Substitutions in a minibinder against a Burkholderiales NRDE family protein

The target is an NRDE family protein from Burkholderiales, and the sequence used may represent one domain of it. The site lies near its C-terminus, along a β-strand and the adjoining loop. The binder is a 91-residue miniprotein. All structures here are computed, and every effect on binding is a prediction drawn from them, not a measurement.

Target sequence: MCLAALAIGLSDRHPWVLASNRDEFFDRPAAPLAWWRPPNGAQDILSGRDLSAGGTWLGLTAGGRLSLVTNVREPGRVMAASRSRGELVLQSLLDSEAAAPPPDCLAVPRNGFNLITADLSIDAQRQSGAAAARWVSNRSPAPQALRPGLYGLSNAALDTPWPKVTNLKEALRHTVAQAQGIDDIIDSAFAALADRRCAADAQLPDTGIPLQRERQLSAAFIDIAAADGQGRPYGTRCSTVVLVVQRQGGRRLVHVVERRFRVGGALAGETAVQWELESPGR

Starting binder sequence: GIIIQRDKYIDDDGNLIAKIIVREPDGNKEFLLFIPKDAKPGESLQLTERELTNPDGSPVILFKADYLPFPPTEAEARAILERAVRKYLAR

The predicted pose of the binder on its target:
């Protein structure tokens, strides 16, 4: 996962909206969004799958748990034998309650990560009770409860104002405010995620990589060809939108839509899944 | 019935494949639309229906596009499949 924006409680009708891009080498094998049962898992998970490392970058349970992970870009700090960060998503969905992160997620040495954990069944606008979402990073001093609001995340800390992060957050805020239905939100979120415009040099972050690479990675949608016949093509492999709709009788309907891309950014496929949340009171 | 999943993709040969899973009172039903890359041009859309079996033994209803008035967009392919599914389930 390389870019996400999350709107919590900005609309009574749409209490949750997530827009995200996963950038990766195109030769790294992945399975499309589907329900599957992890080994020794007590329940099914809805996610794409990293077939190389065995984990995922974004997943959900039928009961409304959600988790996602981004890497921290830190080229001078990378450990070759680090535990997979994608396993944290599975642990959050299977081994934790509500929006809690895994109990030992900071105890095991890993390369830098951001972990979001959420429970889409919780009324995030209530002032009492368990927090509906949390952010945890092994590069930040303490976990943070995410109250109703608008959040953005890439390969730094939560809400670090990289141009693509700021732009995606504003697009999501506008989309939620102007919504005339589910399709409007989903299509507008995907349009924001498809933005290929790079930032001006003065706005680029300095993460310790070459300036040319900072430019290439500054867009929401990434397309880096192996132009000199060297290296591996890299770019946005999939875009995912999660939308929760508040229904009558306190019921919630979840929509998850994944669009998958070939090298060059051509659409290769789309999976859309929807269901009503199971009872939250377990 | 209620649509619980939609898939679409272009396979390695350039064919368009779309899928819908619908919840019905007697269980989930799986429907596929297959649009060959070389589907024949025609005055109207013509589909054939076949009942197939997944490797796990579960049934699937295949709609294959034999004739198209012109190549559909992805949105049009979704609409074609949804209309075919509604007609099938109304029987």
């Amino acid at each position: 996962m390389c870019l996400a924006a999350l709107a919590i409680g900005l609309s009574d009708r749409h209490p949750w909206v997530l827009a995200s891009n996963r950038d990766e080498f195109f030769d790294r094998p992945a399975a499309p969004l589907a329900w599957w049962r992890p080994p020794n898992g007590a329940q099914d998970i809805l996610s794409g799958r990293d077939l190389s490392a065995g984990g995922t970058w974004l997943g959900l349970t039928a009961g409304g748990r959600l988790s996602l992970v981004t890497n921290v870009r830190e080229p001078g700090r990378v450990m070759a034998a680090s535990r997979s960060r994608g396993e944290l998503v599975l642990q959050s969905l299977l081994d934790s309650e509500a929006a809690a992160p895994p109990p030992d997620c900071l105890a095991v040495p890993r390369n830098g990560f951001n972990l979001i954990t959420a429970d889409l069944s919780i009324d995030a606008q209530r002032q009492s009770g368990a927090a509906a979402a949390r952010w945890v990073s092994n590069r930040s001093p303490a976990p943070q409860a995410l109250r109703p609001g608008l959040y953005g995340l890439s390969n730094a800390a939560l809400d670090t104002p990289w141009p693509k992060v700021t732009n995606l957050k504003e697009a999501l805020r506008h989309t939620v405010a102007q919504a005339q239905g589910i399709d409007d939100i989903i299509d507008s979120a995907f349009a924001a995620l498809a933005d290929r415009r790079c930032a001006a040099d003065a706005q680029l972050p300095d993460t310790g990589i070459p300036l040319q690479r900072e430019r290439q990675l500054s867009a929401a949608f990434i397309d880096i060809a192996a132009a000199d016949g060297q290296g591996r093509p890299y770019g946005t492999r999939c875009s995912t939108v999660v939308l929760v709709v508040q229904r009558q009788g306190g019921r919630r309907l979840v929509h998850v839509v994944e669009r998958r891309f070939r090298v060059g950014g051509a659409l290769a496929g789309e999976t859309a899944v929807q269901w009503e949340l199971e009872s939250p009171g377990r | 019935g209620i649509i619980i999943q939609r898939d679409k993709y272009i396979d390695d040969d350039g064919n368009l494949i779309a899928k819908i899973i619908v919840r019905e009172p007697d269980g989930n039903k799986e429907f596929l639309l297959f649009i060959p890359k070389d589907a024949k041009p025609g005055e109207s859309l013509q589909l054939t229906e076949r009942e197939l079996t997944n490797p796990d033994g579960s049934p699937v209803i295949l709609f294959k596009a034999d004739y198209l008035p012109f190549p559909p967009t992805e949105a049009e392919a979704r609409a074609i499949l949804e209309r075919a599914v509604r007609k099938y389930l109304a029987r």

In the starting design, the binder's first strand pairs with the target strand. Binder residues I4, R6, K8 and I10 make backbone-to-backbone hydrogen bonds with target Q274, A272, E270 and A268, respectively. The backbones of binder I3 and I10 also bond to target Q274 and R262. Among the binder's side chains, Q5 rests against target V273, D7 touches and hydrogen-bonds to target T271, and K8 forms a salt bridge with target E270. Each mutant is made from the best design so far, and all substitutions are in the binder.

Mutant 1. Modeling places D7T with I10L, both in the first strand, below the starting design. Beforehand, D7 hydrogen-bonds to target T271 and I10 holds target R262 and A268 through its backbone. The mutant has no reliable docked arrangement, so its contacts cannot be read. Threonine removes a charge and leucine favors strands less than isoleucine does, but neither can be blamed separately. The starting design is retained.

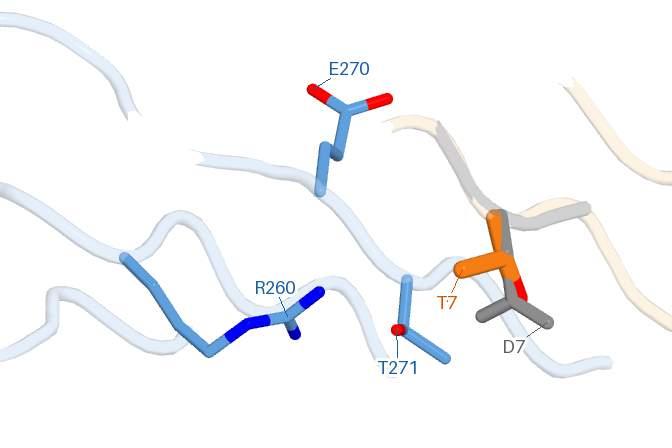
D7T, with the mutant laid onto the earlier design's pose, showing the old side chain in gray, the new one in orange and target R260, E270 and T271 in blue. The close-ups each come from a single predicted structure, whose polar contacts are dashed; the discussion ignores those that don't recur across predictions.

Mutant 2. K8R, in the first strand, is predicted to be favorable for binding. Like lysine, arginine lies against target E270 and forms a salt bridge with it, while the backbone pairing persists. It also comes close to the like-charged target R259, a proximity that appears tolerable. The broad guanidinium group may engage the carboxylate of E270 better than lysine's single amino group does. K8R is carried forward.

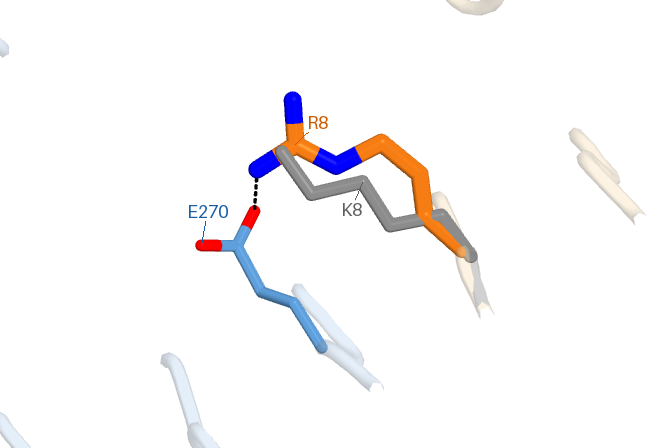
K8R beside target E270.

Mutant 3. With F34V in the third strand, the binder is expected to outbind the best design so far. Neither side chain makes a lasting contact with the target, so the effect is probably indirect. Elsewhere, binder I3 gives up its backbone hydrogen bond to target Q274 and settles against target W35 and W275, while binder R23 also meets W35. The smaller residue may alter packing within the binder and thereby how it sits on the target. F34V is kept.

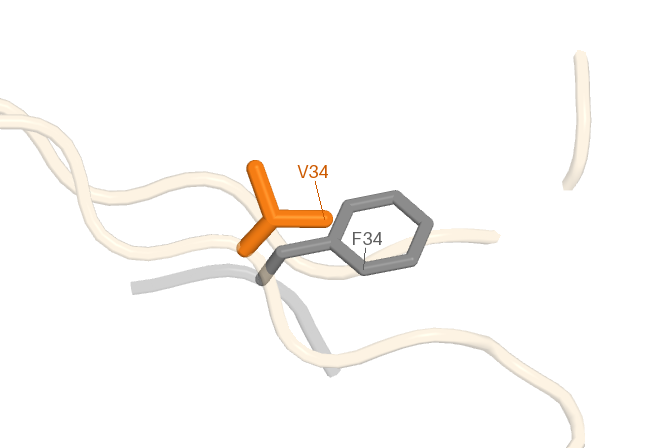
F34V, with no target residue near enough to be drawn.

Mutant 4. For I3T, I4L, R6V and R23A together, predicted binding is sharply down. In the best design so far, I3 contacts the two target tryptophans, I4 pairs with and leans on target Q274, and R6 pairs with target A272 and hydrogen-bonds to Q274. R23, in the second strand, touches target W35 and forms a salt bridge with target D44. The mutant cannot be placed on the target with confidence. Removing two arginines and shrinking a hydrophobic side chain could strip away several supports at once, though their individual shares are unknown. The set is discarded.

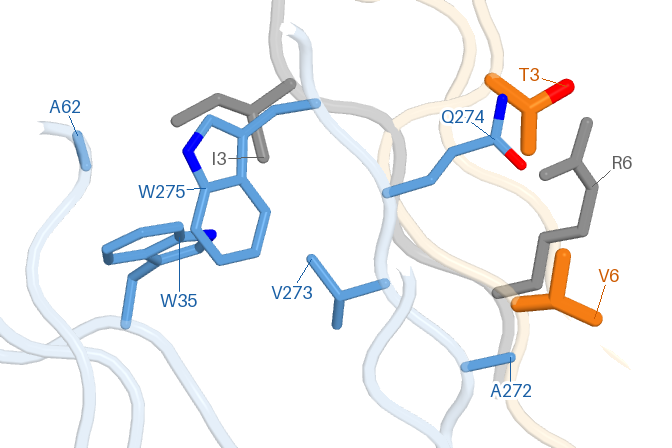
R6V and I3T with target W35, A62, A272, V273, Q274 and W275.

Mutant 5. The combination of I3S, I4M, Q5F and R8H seems, in the model, to hurt binding severely. All four lie in the pairing strand, where the original residues contact target W35 and W275 (I3), Q274 (I4), T271 and V273 (Q5), and E270 (R8). No dependable complex emerges. Serine offers little nonpolar surface, phenylalanine adds bulk, and mostly neutral histidine is a poor salt-bridge partner, so several causes are plausible. None of the four is kept.

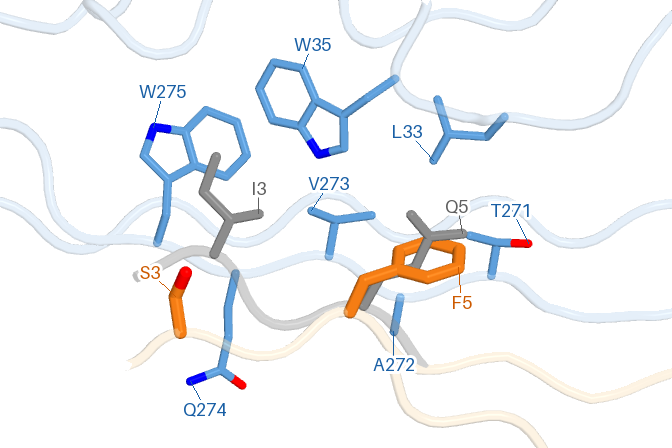
Q5F and I3S, with the mutant laid onto the earlier design's pose, near target L33, W35, T271, V273 and W275.

Mutant 6. R8Y ranks below the best design so far in predicted binding. Tyrosine preserves the backbone pairing with target E270 but loses both the salt bridge and the side-chain packing. Binder I10 gains a backbone hydrogen bond with target A268, whereas binder I3 and R23 lose their tryptophan contacts. The result suggests that a positive charge opposite E270 is useful, although the interface shifts in other places too. R8 stays.

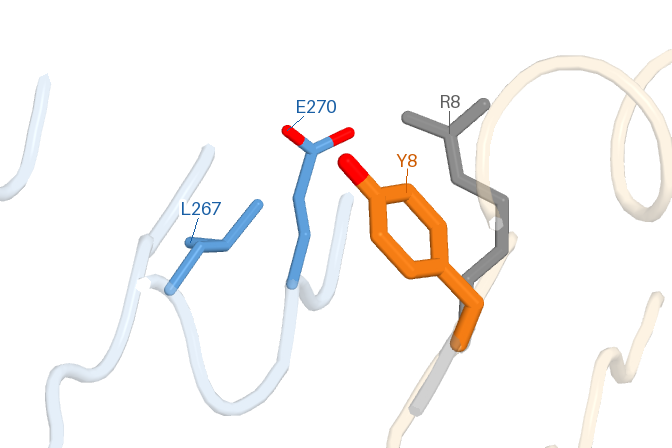
R8Y with target L267 and E270.

Mutant 7. I4Y with R8S is computed to be strongly unfavorable for binding. The original residues pair with and lie against target Q274 and E270, respectively, whereas the mutant has no trustworthy position on the target. Serine is too short and uncharged to reproduce the arginine's salt bridge, and tyrosine puts a large ring in place of a compact, strand-favoring side chain. Either or both may be responsible, and the pair is dropped.

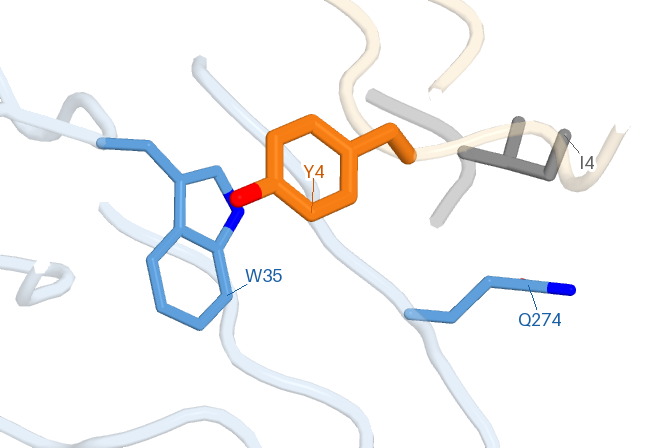
I4Y with target W35 and Q274.

Mutant 8. Carrying I2K and R8Q, the binder is predicted to fall far short of the best design so far. I2, near the start of the first strand, only grazes target Q274 and W275, while R8 supplies the salt bridge to target E270. The modeled placement is too uncertain to yield new contacts. Loss of the charge at position 8 is again a candidate cause, but a cost from lysine at position 2 cannot be excluded. Neither substitution is adopted.

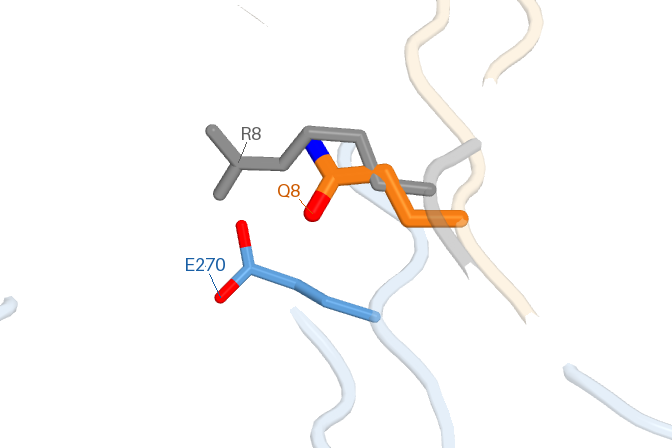
R8Q beside target E270.

Mutant 9. With R23N, in the second strand, computed binding goes down. Arginine reaches target W35 and forms a salt bridge with target D44, but the shorter, neutral asparagine keeps no stable contact with the target. Binder I3 also leaves target W35 and W275. In this design, the length and charge of R23 may help hold that end of the binder near the tryptophans. R23 is retained.

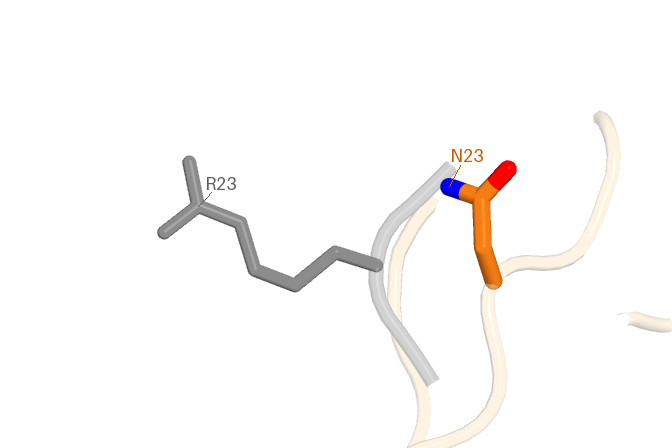
R23N, with the earlier binder laid onto the new pose and no target residue close enough to be drawn.

Mutant 10. E74L with R78M, both in the binder's helix, appears to help binding in the model. E74 only brushes target L267, whereas L74 packs against it, giving this loop leucine a nonpolar partner. Position 78 has no persistent target contact before or after. Binder I3 and I10 recover backbone hydrogen bonds to target Q274 and A268, while I3 leaves the tryptophans and binder R6 loses its hydrogen bond to Q274. The leucine contact is a plausible source of the gain, but it is not tested alone. Both substitutions are carried forward.

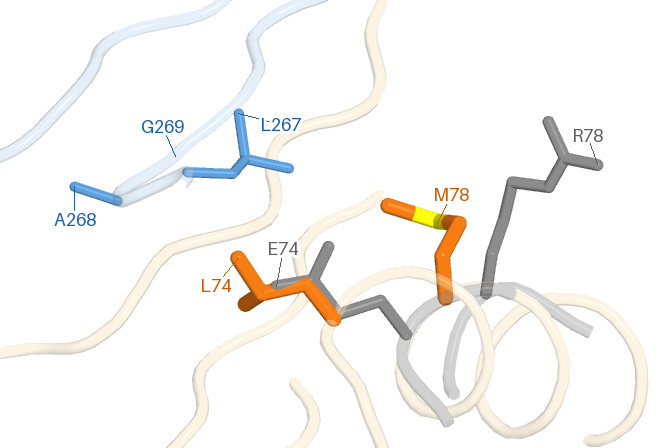
E74L and R78M with target L267, A268 and G269.

Mutant 11. The prediction puts R6K, G42N, A84I and A90S together above the best design so far. In the first strand, K6 retains the backbone pairing that R6 makes with target A272. Loop position 42 and helix positions 84 and 90 make no sustained target contact with either their old or new side chains. The contacts therefore do not explain the improvement, which might arise within the binder's own fold. All four are kept.

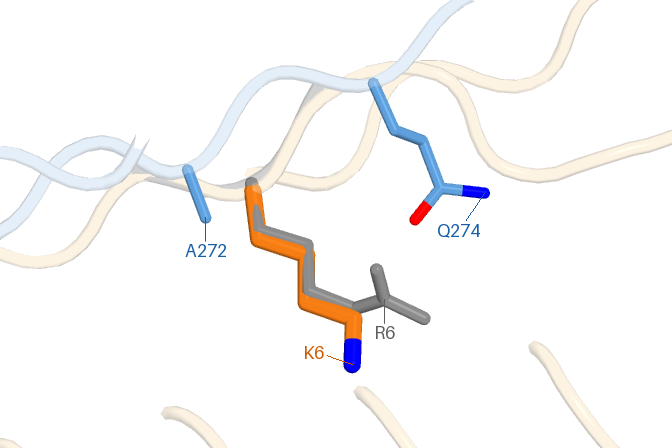
R6K with target A272 and Q274.

Mutant 12. The set I3M, Q5H, K6F and R8N is predicted to be highly unfavorable for binding. M3 contacts target W35 and W275 in place of the backbone bond from I3 to Q274. H5 lies on target T271 and V273 as Q5 does, and F6 keeps the pairing with A272 while adding packing on A272 and Q274. N8 still pairs with target E270 and adds a hydrogen bond to its backbone, but the salt bridge and packing disappear. Binder D7 gains a salt bridge with target R260, and binder R23 regains target W35 and D44. More contacts thus need not mean better predicted binding. The lost E270 salt bridge may contribute, but it is not isolated, and the set is rejected.

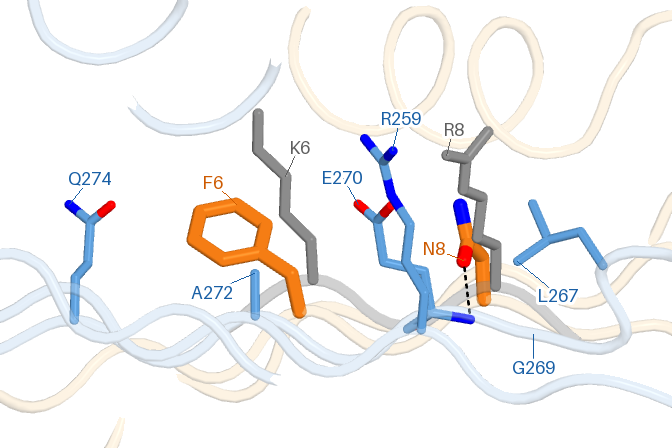
R8N and K6F with target R259, L267, E270, A272 and Q274.

Mutant 13. R8Y, now in the updated background, is expected to underperform the best design so far. This time tyrosine lies against target E270 and hydrogen-bonds to it, with the backbone pairing intact. The close approach of like charges at target R259 is gone, but so is the salt bridge, and binder Q5 loses contact with target T271. Both R8Y mutants lack the salt bridge, which suggests that a neutral hydrogen bond does not replace it. R8 remains.

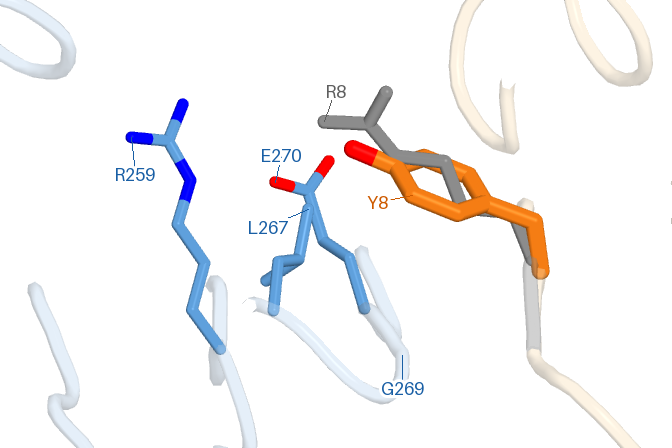
R8Y with target R259, L267, G269 and E270.

Mutant 14. For I4Q, in the first strand, the forecast is weaker binding. Glutamine makes the same backbone pairing with target Q274 as isoleucine, so the contacts offer no explanation. The β-branched, hydrophobic isoleucine may better support the strand's shape. That would also fit the leucine, methionine and tyrosine tried here, although each came with other changes. I4 is kept.

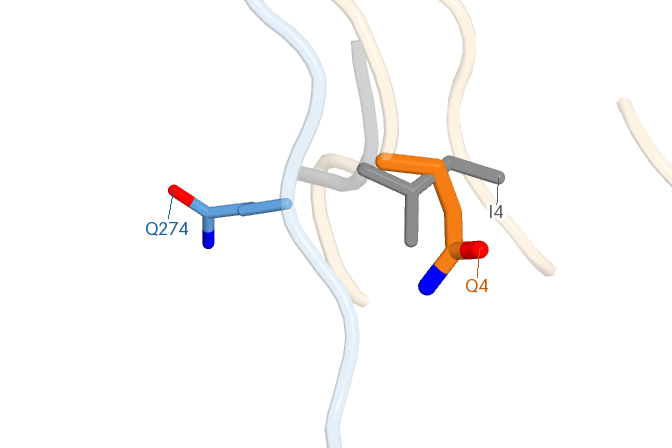
I4Q beside target Q274.

The best design overall is mutant 11, which differs from the start by R6K, K8R, F34V, G42N, E74L, R78M, A84I and A90S. Its predicted binding is far better than that of the starting design, and its interface is modeled with confidence.

Final binder sequence: GIIIQKDRYIDDDGNLIAKIIVREPDGNKEFLLVIPKDAKPNESLQLTERELTNPDGSPVILFKADYLPFPPTLAEAMAILERIVRKYLSR

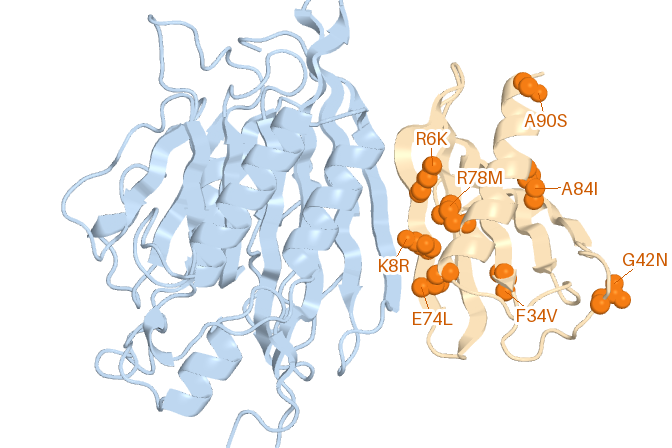
The final complex, with the target in pale blue, the binder in pale orange and the side chains that differ from the start as orange spheres.

For this target, the predictions favor a binder strand whose positions 4, 6, 8 and 10 pair through the backbone with target Q274, A272, E270 and A268. The clearest side-chain preference is at binder position 8, where arginine forms a salt bridge with E270 and does better than lysine or tyrosine. Isoleucine is preferred over glutamine at position 4, and lysine is accommodated at position 6. Q5 and D7 cover target V273 and T271, although neither is varied alone. A nonpolar residue at helix position 74 appears to suit target L267, and valine is favored over phenylalanine at position 34, away from the interface.

Contacts with target W35, W275 and D44 seem optional, since the final design lacks them, although replacing binder R23 is unfavorable in a design that uses them. The predictions argue against a neutral residue opposite E270 and against changing several residues of the pairing strand at once, which lowers computed binding in every mutant that does so.